Q: The target is the uncharacterized protein slr1840 from Synechocystis sp.

Target sequence: MRQILIAPDSFKGTLSAGEVCQIALDVLAPEFDCVAHPLADGGEGTLEAIANNLDGQWQTVRVQGPLPDQTVDACYLWLPQEETAVIEMARASGLPLVPVGEHNPEIATSYGTGELITHAARRGAKQIQLAIGGSATNDAGLGLLMALGWQFLDSQGQSVGWGGQALGKVAEIIPPVLNAFPQVTVLCDVTNPFYGANGAAQVYAPQKGADPAMVQRLDQGLRHFARVVREFDGFEINFPRAGAAGGMGGGVAWALETKIESGFTAIAKLTQLEQAMAGCDLVITGEGCFDHQSPQGKVVGGVLELAKKINKPAIIVAGQCQLSQTVLPNVLKIFSLVGPDMPLEKALQHPQTALKKRLVQVKQYLIQSQN

Starting minibinder sequence: SDEVEELARAIKYLAKLIKFIARILEERGDKDAADKLKELAERIRDLAEKFEETGNPEYLKQAAELVEEVAELIDEVLEKAEKLGDPRLAKYAELLAKLIEKLAEKLEK

Predicted complex (target, then binder):
Amino acid sequence: MRQILIAPDSFKGTLSAGEVCQIALDVLAPEFDCVAHPLADGGEGTLEAIANNLDGQWQTVRVQGPLPDQTVDACYLWLPQEETAVIEMARASGLPLVPVGEHNPEIATSYGTGELITHAARRGAKQIQLAIGGSATNDAGLGLLMALGWQFLDSQGQSVGWGGQALGKVAEIIPPVLNAFPQVTVLCDVTNPFYGANGAAQVYAPQKGADPAMVQRLDQGLRHFARVVREFDGFEINFPRAGAAGGMGGGVAWALETKIESGFTAIAKLTQLEQAMAGCDLVITGEGCFDHQSPQGKVVGGVLELAKKINKPAIIVAGQCQLSQTVLPNVLKIFSLVGPDMPLEKALQHPQTALKKRLVQVKQYLIQSQN
Amino acid sequence: SDEVEELARAIKYLAKLIKFIARILEERGDKDAADKLKELAERIRDLAEKFEETGNPEYLKQAAELVEEVAELIDEVLEKAEKLGDPRLAKYAELLAKLIEKLAEKLEK
């Protein structure tokens, strides 16, 4: 019996990766031996995709929110067999937690994300996968690091406090009294450096509520902090990806000696995608891609690259995007949900029906191609 | 590969602590001890980075030898902490000793 791996991204705005897998199982499983492997890229739906693949436990912790007078109930995924916690920064320190009129990256703190890390460490985590998208902050991870026991002092020996406004005040860094903290991997696909014209403040602080004067202050704070870090231990914090999440990428890479990985790569490793794919005869992957201008997504691209590496044939099911310019030799066929028999508006209104229709065509194609 | 990354990160963090201890000693006027520890920390970090990049166990062995040299100095650092009246120095020297012992246990396969 041919074994088919179903390894999609979500069809964003319409179907979760898990729902895509279930529809594919319902259509294909009578004729084929199908294995569901829902994926994500480190953004929305990441914890849920991992929970669908691994036996995980949701942990809810009351932590510091992004505003100084705010607490939130934030959850993360504990994977006891893998000794790994998967944490989304946005659940503790995310912009959606801040009322629209109160967006202020000079005040917003990442402290609550550090509290999630501490909780996971006490739970027994040896590894942490930290997704940093959707942050409210421009504090370079100062709040997170303070929650882990780092001290950042001004020239008078006093704490610099929280928020992006604190960065320019740092004169002395005191590392924590470490017990065994878990190995942290940051999930990031943004390439922006720490500061400068393409840095965290200039590019991302406006959407977090910064006006032009605040952007300049935040960028100067990041530059000052980079100098203090260099003086502390010679670390060059202004590297590609360091500007992610208001400088969090740089701050935790420096302080925790972390690795920054693409979200897809980290999730694929954690869920053992390569092992699952090696055990199959064919891979079906896909994404929602209803915007014809969008390039191939990180999940589809990653699945296709892996499939090519280990010589597995692949089929792509996508919302609307023609992928002919990105077709690899191991791609047998591409099926678009949108077409002459399924206009875009109808596919968006009835995404389950549209997907089911194309998966029936995938099934027919596979039956006809069998010898 | 995960073990290589874990060991390298642990050693780089040890180097960070050694530099911090050196900074305390320098602030207290013990420039000779501070310069010695700074030099060891830089060499340890460089070797840990080479180990992480290549996976070559010779770099790990060389870093471990330098870490042992630091461990032999810990008693001197603790004695200096008492003379200088600096409880921070004592606290971080004890932390460093504990982390070195933990590293040594991991290296015993």

All structures and binding outcomes discussed here are computed predictions rather than measurements.

What happens in the first trial, with the binder mutations Glu6→Asn, Tyr13→Ile and Phe20→Tyr?

A: Predicted binding is essentially unchanged, so the starting design remains the reference, the best design so far, on which each trial builds. The binder shifts on the target. Its residue 20 leaves target Ile174 and Pro175 for Glu231 and Phe232, and its residue 6 moves from target Gln183 to Ala180. Ile13 rests against target Pro175 and Pro176, which Tyr13 only grazes, but binder Glu5 loses its salt bridge to target Lys259. The gains and losses appear to cancel.

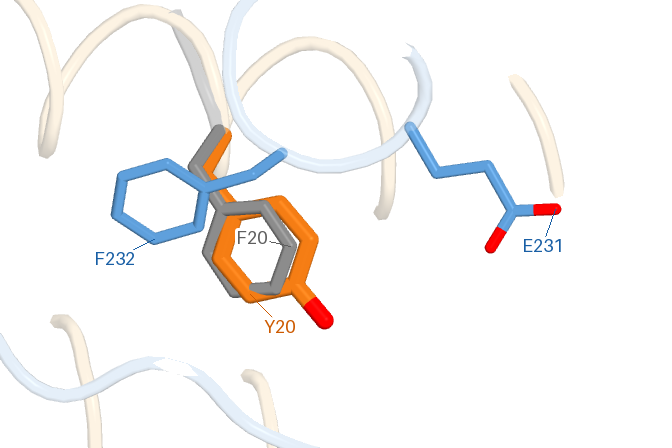
Phe20→Tyr with the old binder laid onto the new pose, showing the old side chain in gray, the new one in orange, and target Glu231 and Phe232 in blue. The close-ups each come from a single predicted structure, whose polar contacts are dashed; the text follows the consensus of the predictions, so the two can differ.

Q: What about Tyr13→Gln with Lys16→His?

A: Predicted binding is greatly reduced, and both are dropped. The binder can no longer be placed reliably. In the reference, its Lys16 forms salt bridges with target Asp233 and Glu257 and a hydrogen bond to the backbone of target Trp254. Histidine, shorter and mostly uncharged, probably cannot keep that network, though Gln13 may share the blame.

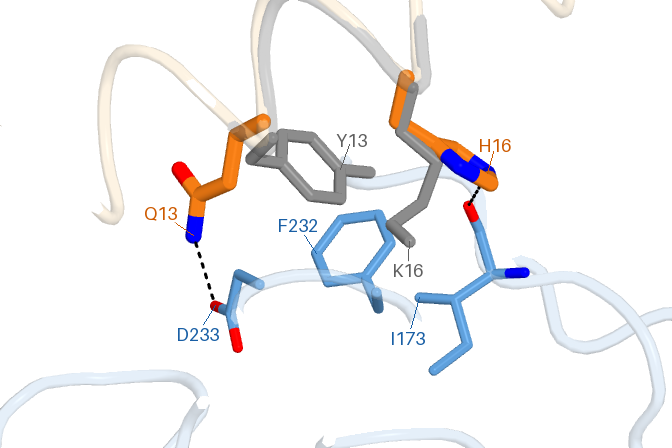
Lys16→His and Tyr13→Gln, with the old binder overlaid on the new pose, and target Ile173, Phe232 and Asp233.

Q: How do Leu78→Ala, Arg88→Glu, Tyr92→Trp and Leu95→Glu fare?

A: This design is expected to be a much stronger binder and becomes the reference. Trp92 keeps the tyrosine's contacts with target Pro175 and Val177 but not its hydrogen bond, and Glu95 still meets Val177. Position 88 gives up a salt bridge to target Glu172, while 78 has no lasting contact either way.

On the binder's first helix, Tyr13 now lies against target Trp150 and hydrogen-bonds to the target backbone at Pro176, as binder Arg9 does at Phe181. Better seating of that helix may explain the gain, but no single mutation can be credited.

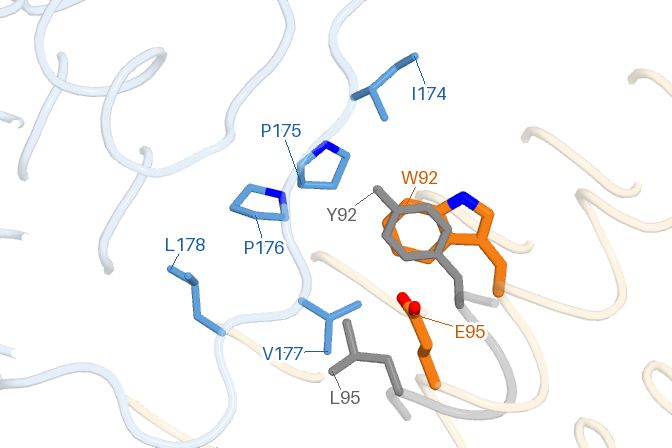
Tyr92→Trp and Leu95→Glu beside the target stretch from Ile174 to Leu178.

Q: And Arg9→Ile, Lys19→Tyr, Glu52→Leu and Glu95→Ile?

A: Predicted binding is about the same, and the reference stays. Binder positions 9 and 19 lose hydrogen bonds to the target backbone, position 52 loses a salt bridge to target Lys259, and Ile95 still touches target Val177. New salt bridges from binder Lys12 and Arg45 to target Glu257 and Asp233, respectively, may compensate.

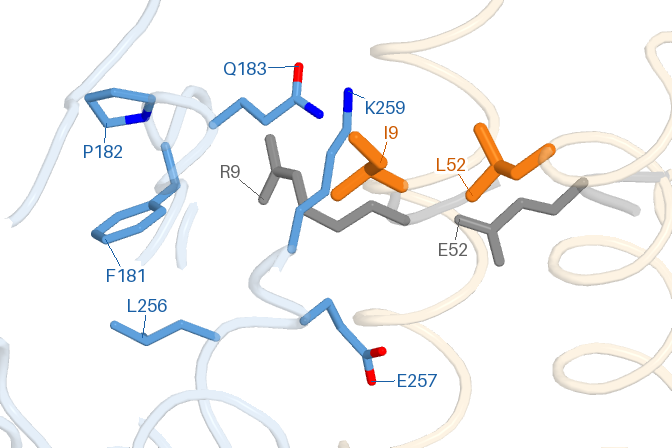
Arg9→Ile and Glu52→Leu, with target residues including Phe181, Gln183, Glu257 and Lys259.

Q: What does Trp92→Phe do alone?

A: It is computed to be roughly neutral and is not kept. The smaller ring holds on to target Val177 but loses Pro175, while the binder's first helix picks up contacts, including Tyr13 with target Phe181. Tryptophan's extra bulk seems unnecessary here.

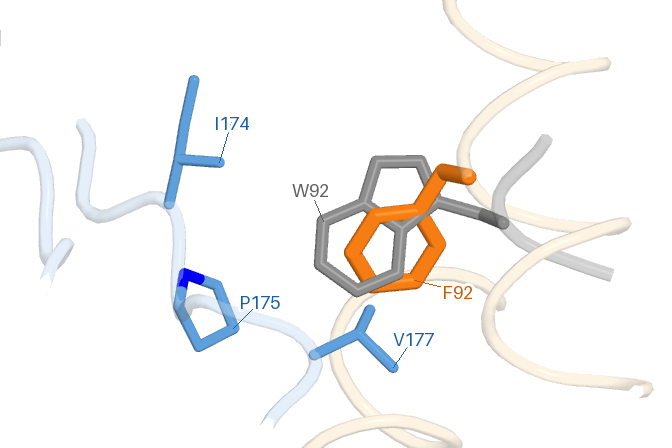
Trp92→Phe near target Ile174, Pro175 and Val177.

Q: What comes of Glu5→Ile, Arg9→Val, Lys16→Ala and Arg45→Tyr?

A: Predicted binding is far weaker, so they are discarded. The binder's placement becomes uncertain. The new side chains cannot form the old salt bridges: Glu5 to target Lys259, Lys16 to target Asp233 and Glu257, and Arg45 to target Glu257. Both large drops so far replace Lys16, which suggests it is an anchor, though neither isolates it.

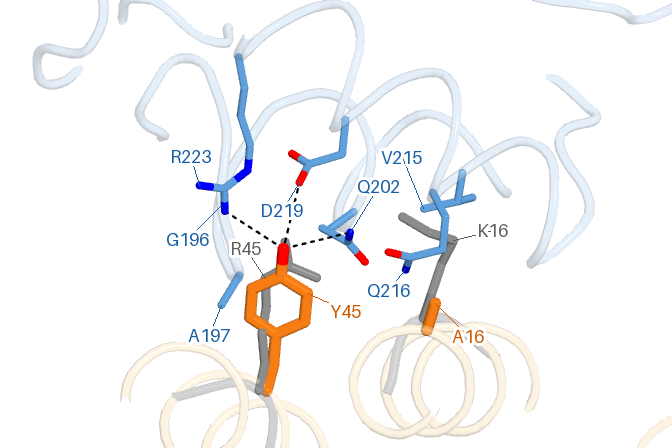
Lys16→Ala and Arg45→Tyr, with the old binder overlaid on the new pose, and target residues including Gln202, Asp219 and Arg223.

Q: What about Lys19→Phe, Lys38→Arg, Ala78→Leu, Trp92→Phe and Glu95→Leu?

A: Predicted binding is improved, and all five enter the reference, restoring the original leucines at 78 and 95. Phe92 and Leu95 both sit against target Val177, whose nonpolar side chain should suit leucine better than glutamate. Still, Ile95 brings no gain in its earlier combination, so that is at most a partial explanation. Phe19 stays beside target Asp233 without lysine's hydrogen bond, and binder Lys12 gains a salt bridge to target Glu257 as binder Arg45 loses one. Arg38 and Leu78 do not steadily touch the target, so any effect of theirs is probably indirect.

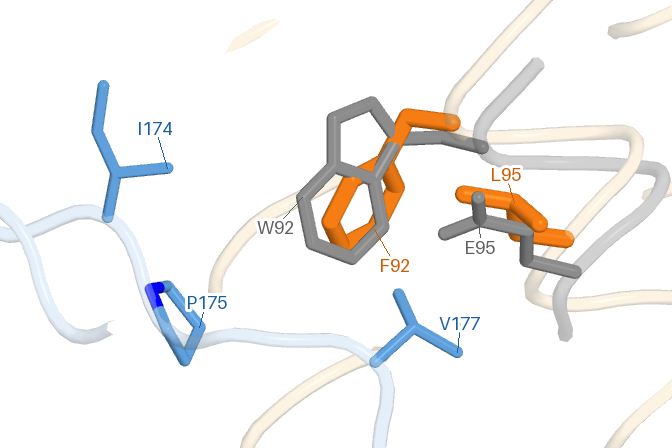
Trp92→Phe and Glu95→Leu near target Ile174, Pro175 and Val177.

Q: How do Phe20→Tyr, Leu99→Phe and Lys102→Glu compare?

A: Predicted binding is unchanged, and the reference stands. Tyr20 covers the same nonpolar patch as phenylalanine: target Ile174, Pro175 and Phe232. Phe99 keeps target Val177 and trades Asn179 for Leu178, while residue 102 only brushes target Asn179 either way.

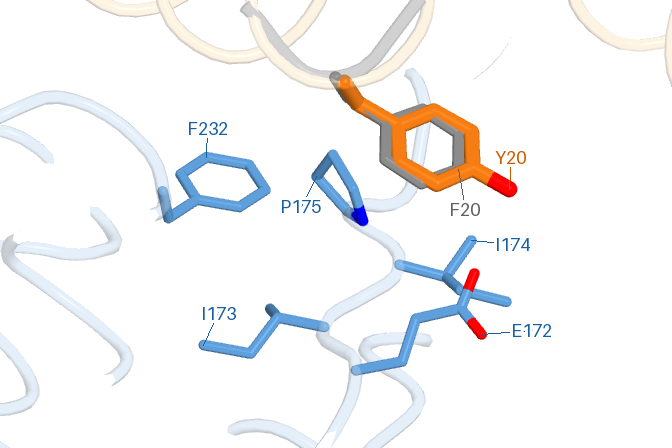
Phe20→Tyr with target Glu172 to Pro175 and Phe232.

Q: And Phe20→Tyr with Glu26→Arg and Lys80→Met?

A: The set is computed to be neutral and is left behind. Tyr20 keeps the same partners, so its hydroxyl seems to add little. Binder positions 26 and 80 make no consistent target contact before or after.

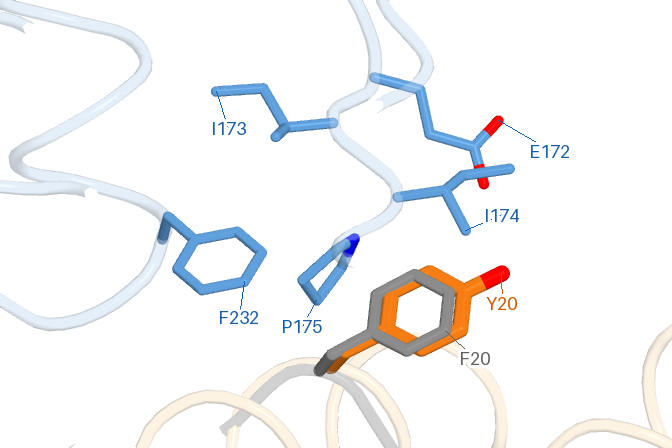
Phe20→Tyr beside target residues including Ile174, Pro175 and Phe232.

Q: What happens with Ala10→Gln, Lys12→Arg, Phe20→Tyr and Glu42→Tyr?

A: The design is expected to bind about as well as the reference, which stays. Arg12 keeps the salt bridge to target Glu257 and adds a hydrogen bond to its backbone, perhaps offset by binder Arg9 losing one to target Gln183. Tyr20 sits as before, Gln10 stays off the target, and Tyr42 merely grazes target Asp233 and Gly234.

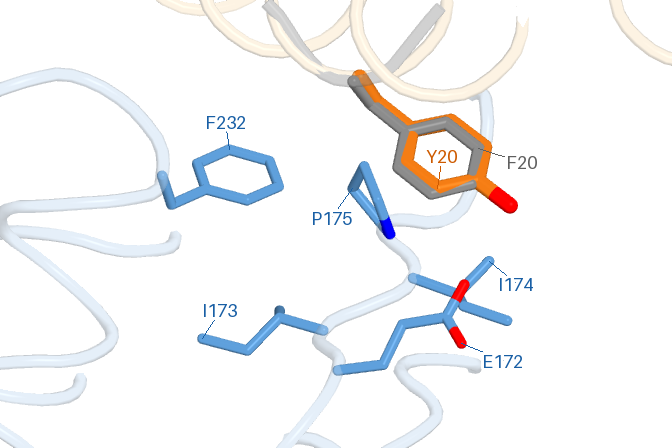
Phe20→Tyr near target Phe232 and the stretch from Glu172 to Pro175.

Q: What about Phe20→Tyr, Ile24→Tyr and Lys102→Glu?

A: Predicted binding is again level, so none is adopted. The mutated positions gain no partners: Tyr20 lies on the same patch, Tyr24 has no lasting target contact, and Glu102 only skims target Asn179.

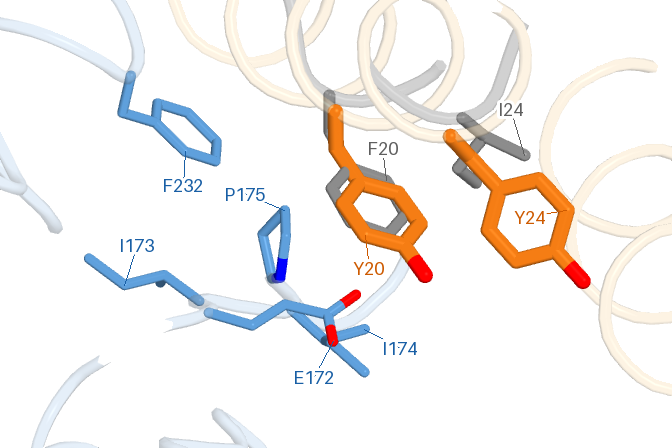
Phe20→Tyr and Ile24→Tyr, with target Glu172 to Pro175 and Phe232.

Q: And Glu88→Arg with Leu99→Phe?

A: The pair leaves predicted binding unchanged and is not kept. The restored Arg88 just brushes target Ile174, without recovering its salt bridge to target Glu172. Phe99 again meets target Val177 and Leu178, apparently with no advantage over leucine.

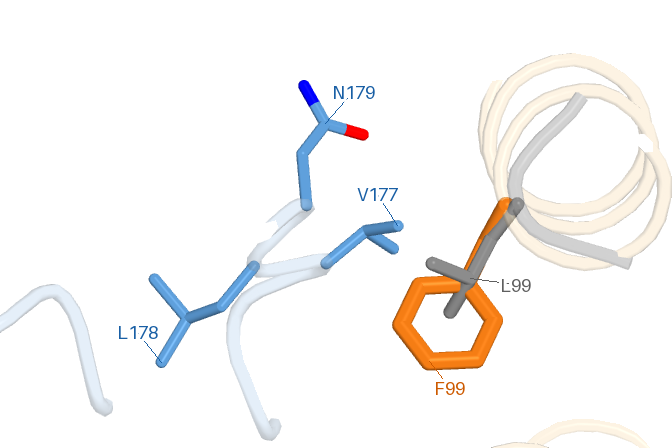
Leu99→Phe beside target Val177, Leu178 and Asn179.

Q: How do Lys12→Arg, Ile24→Tyr, Leu84→Thr and Lys102→Glu fare?

A: Predicted binding is slightly stronger, and all four join the reference. Arg12 adds a hydrogen bond to the backbone of target Glu257, and Glu102 now hydrogen-bonds to target Asn179. These may help, but both mutations also appear in neutral trials, as does Tyr24. Only Thr84 is new, and like Tyr24 it makes no consistent target contact, so the contacts do not fully explain this small gain.

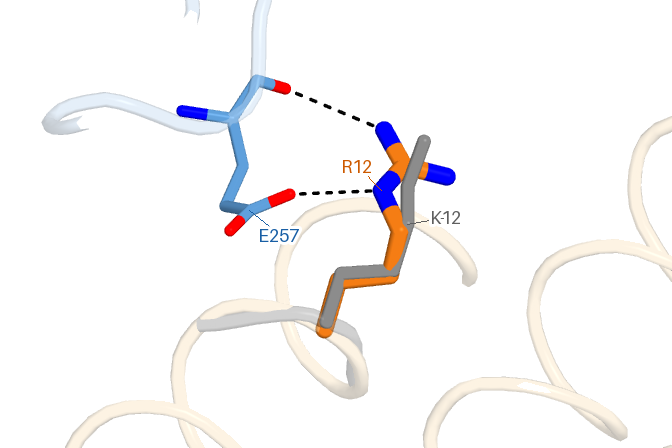
Lys12→Arg beside target Glu257.

Q: What do Tyr13→Leu, Leu17→Lys and Phe19→Gln do?

A: They are computed to be strongly unfavorable and are dropped. The binder shifts. Leu13 meets target Phe181 and Leu256 but loses tyrosine's contact with target Trp150 and its hydrogen bond to target Pro176. Lys17 hydrogen-bonds to the target backbone, yet brings a charge where leucine rests on nonpolar target Pro175 and Val177. Gln19 hardly reaches target Asp233. Disrupted nonpolar packing is a likely cause, though the three effects cannot be separated.

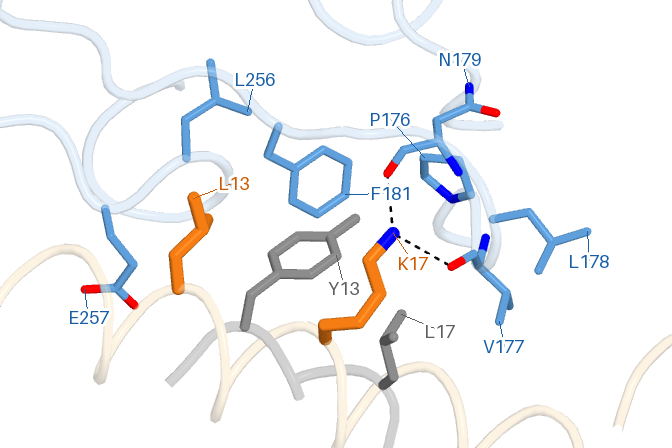
Tyr13→Leu and Leu17→Lys, with target residues including Pro176, Val177, Phe181 and Glu257.

Q: Which design is best overall?

A: The reference formed by adding Lys12→Arg, Ile24→Tyr, Leu84→Thr and Lys102→Glu. It also carries Lys19→Phe, Lys38→Arg, Arg88→Glu and Tyr92→Phe, and is expected to be a much stronger binder than the starting design.

Final sequence: SDEVEELARAIRYLAKLIFFIARYLEERGDKDAADKLRELAERIRDLAEKFEETGNPEYLKQAAELVEEVAELIDEVLEKAEKTGDPELAKFAELLAKLIEELAEKLEK

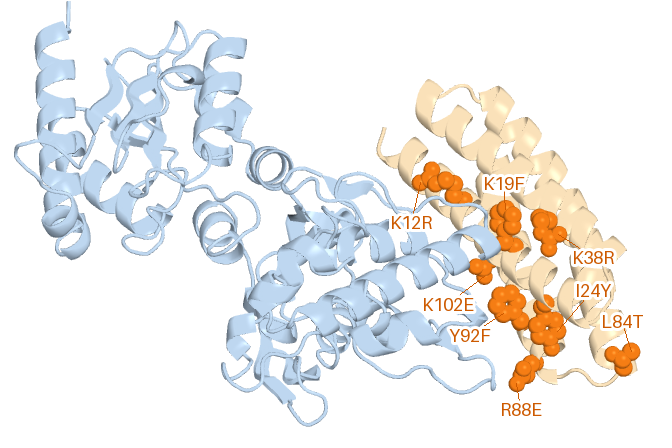
The final complex, with the target pale blue, the binder pale orange, and side chains that differ from the start as orange spheres.

Q: What does this target want from a binder?

A: The predictions favor a first helix that combines positive charge with nonpolar packing. Long basic side chains at binder positions 12 and 16 pair with target Glu257, and Lys16 also reaches target Asp233. Tyr13 offers a ring for target Trp150 and a hydrogen bond to the target backbone. Leu17 and an aromatic residue at 20 cover the patch around target Pro175.

On the binder's fourth helix, they favor an aromatic residue at 92 and nonpolar ones at 95 and 99 around target Val177, although 95 tolerates glutamate. Extra bulk at 92 or 99, or a hydroxyl at 20, brings no evident benefit. The changes to avoid, each seen only in combination, are replacing Lys16, putting glutamine or leucine at 13, and placing lysine at 17.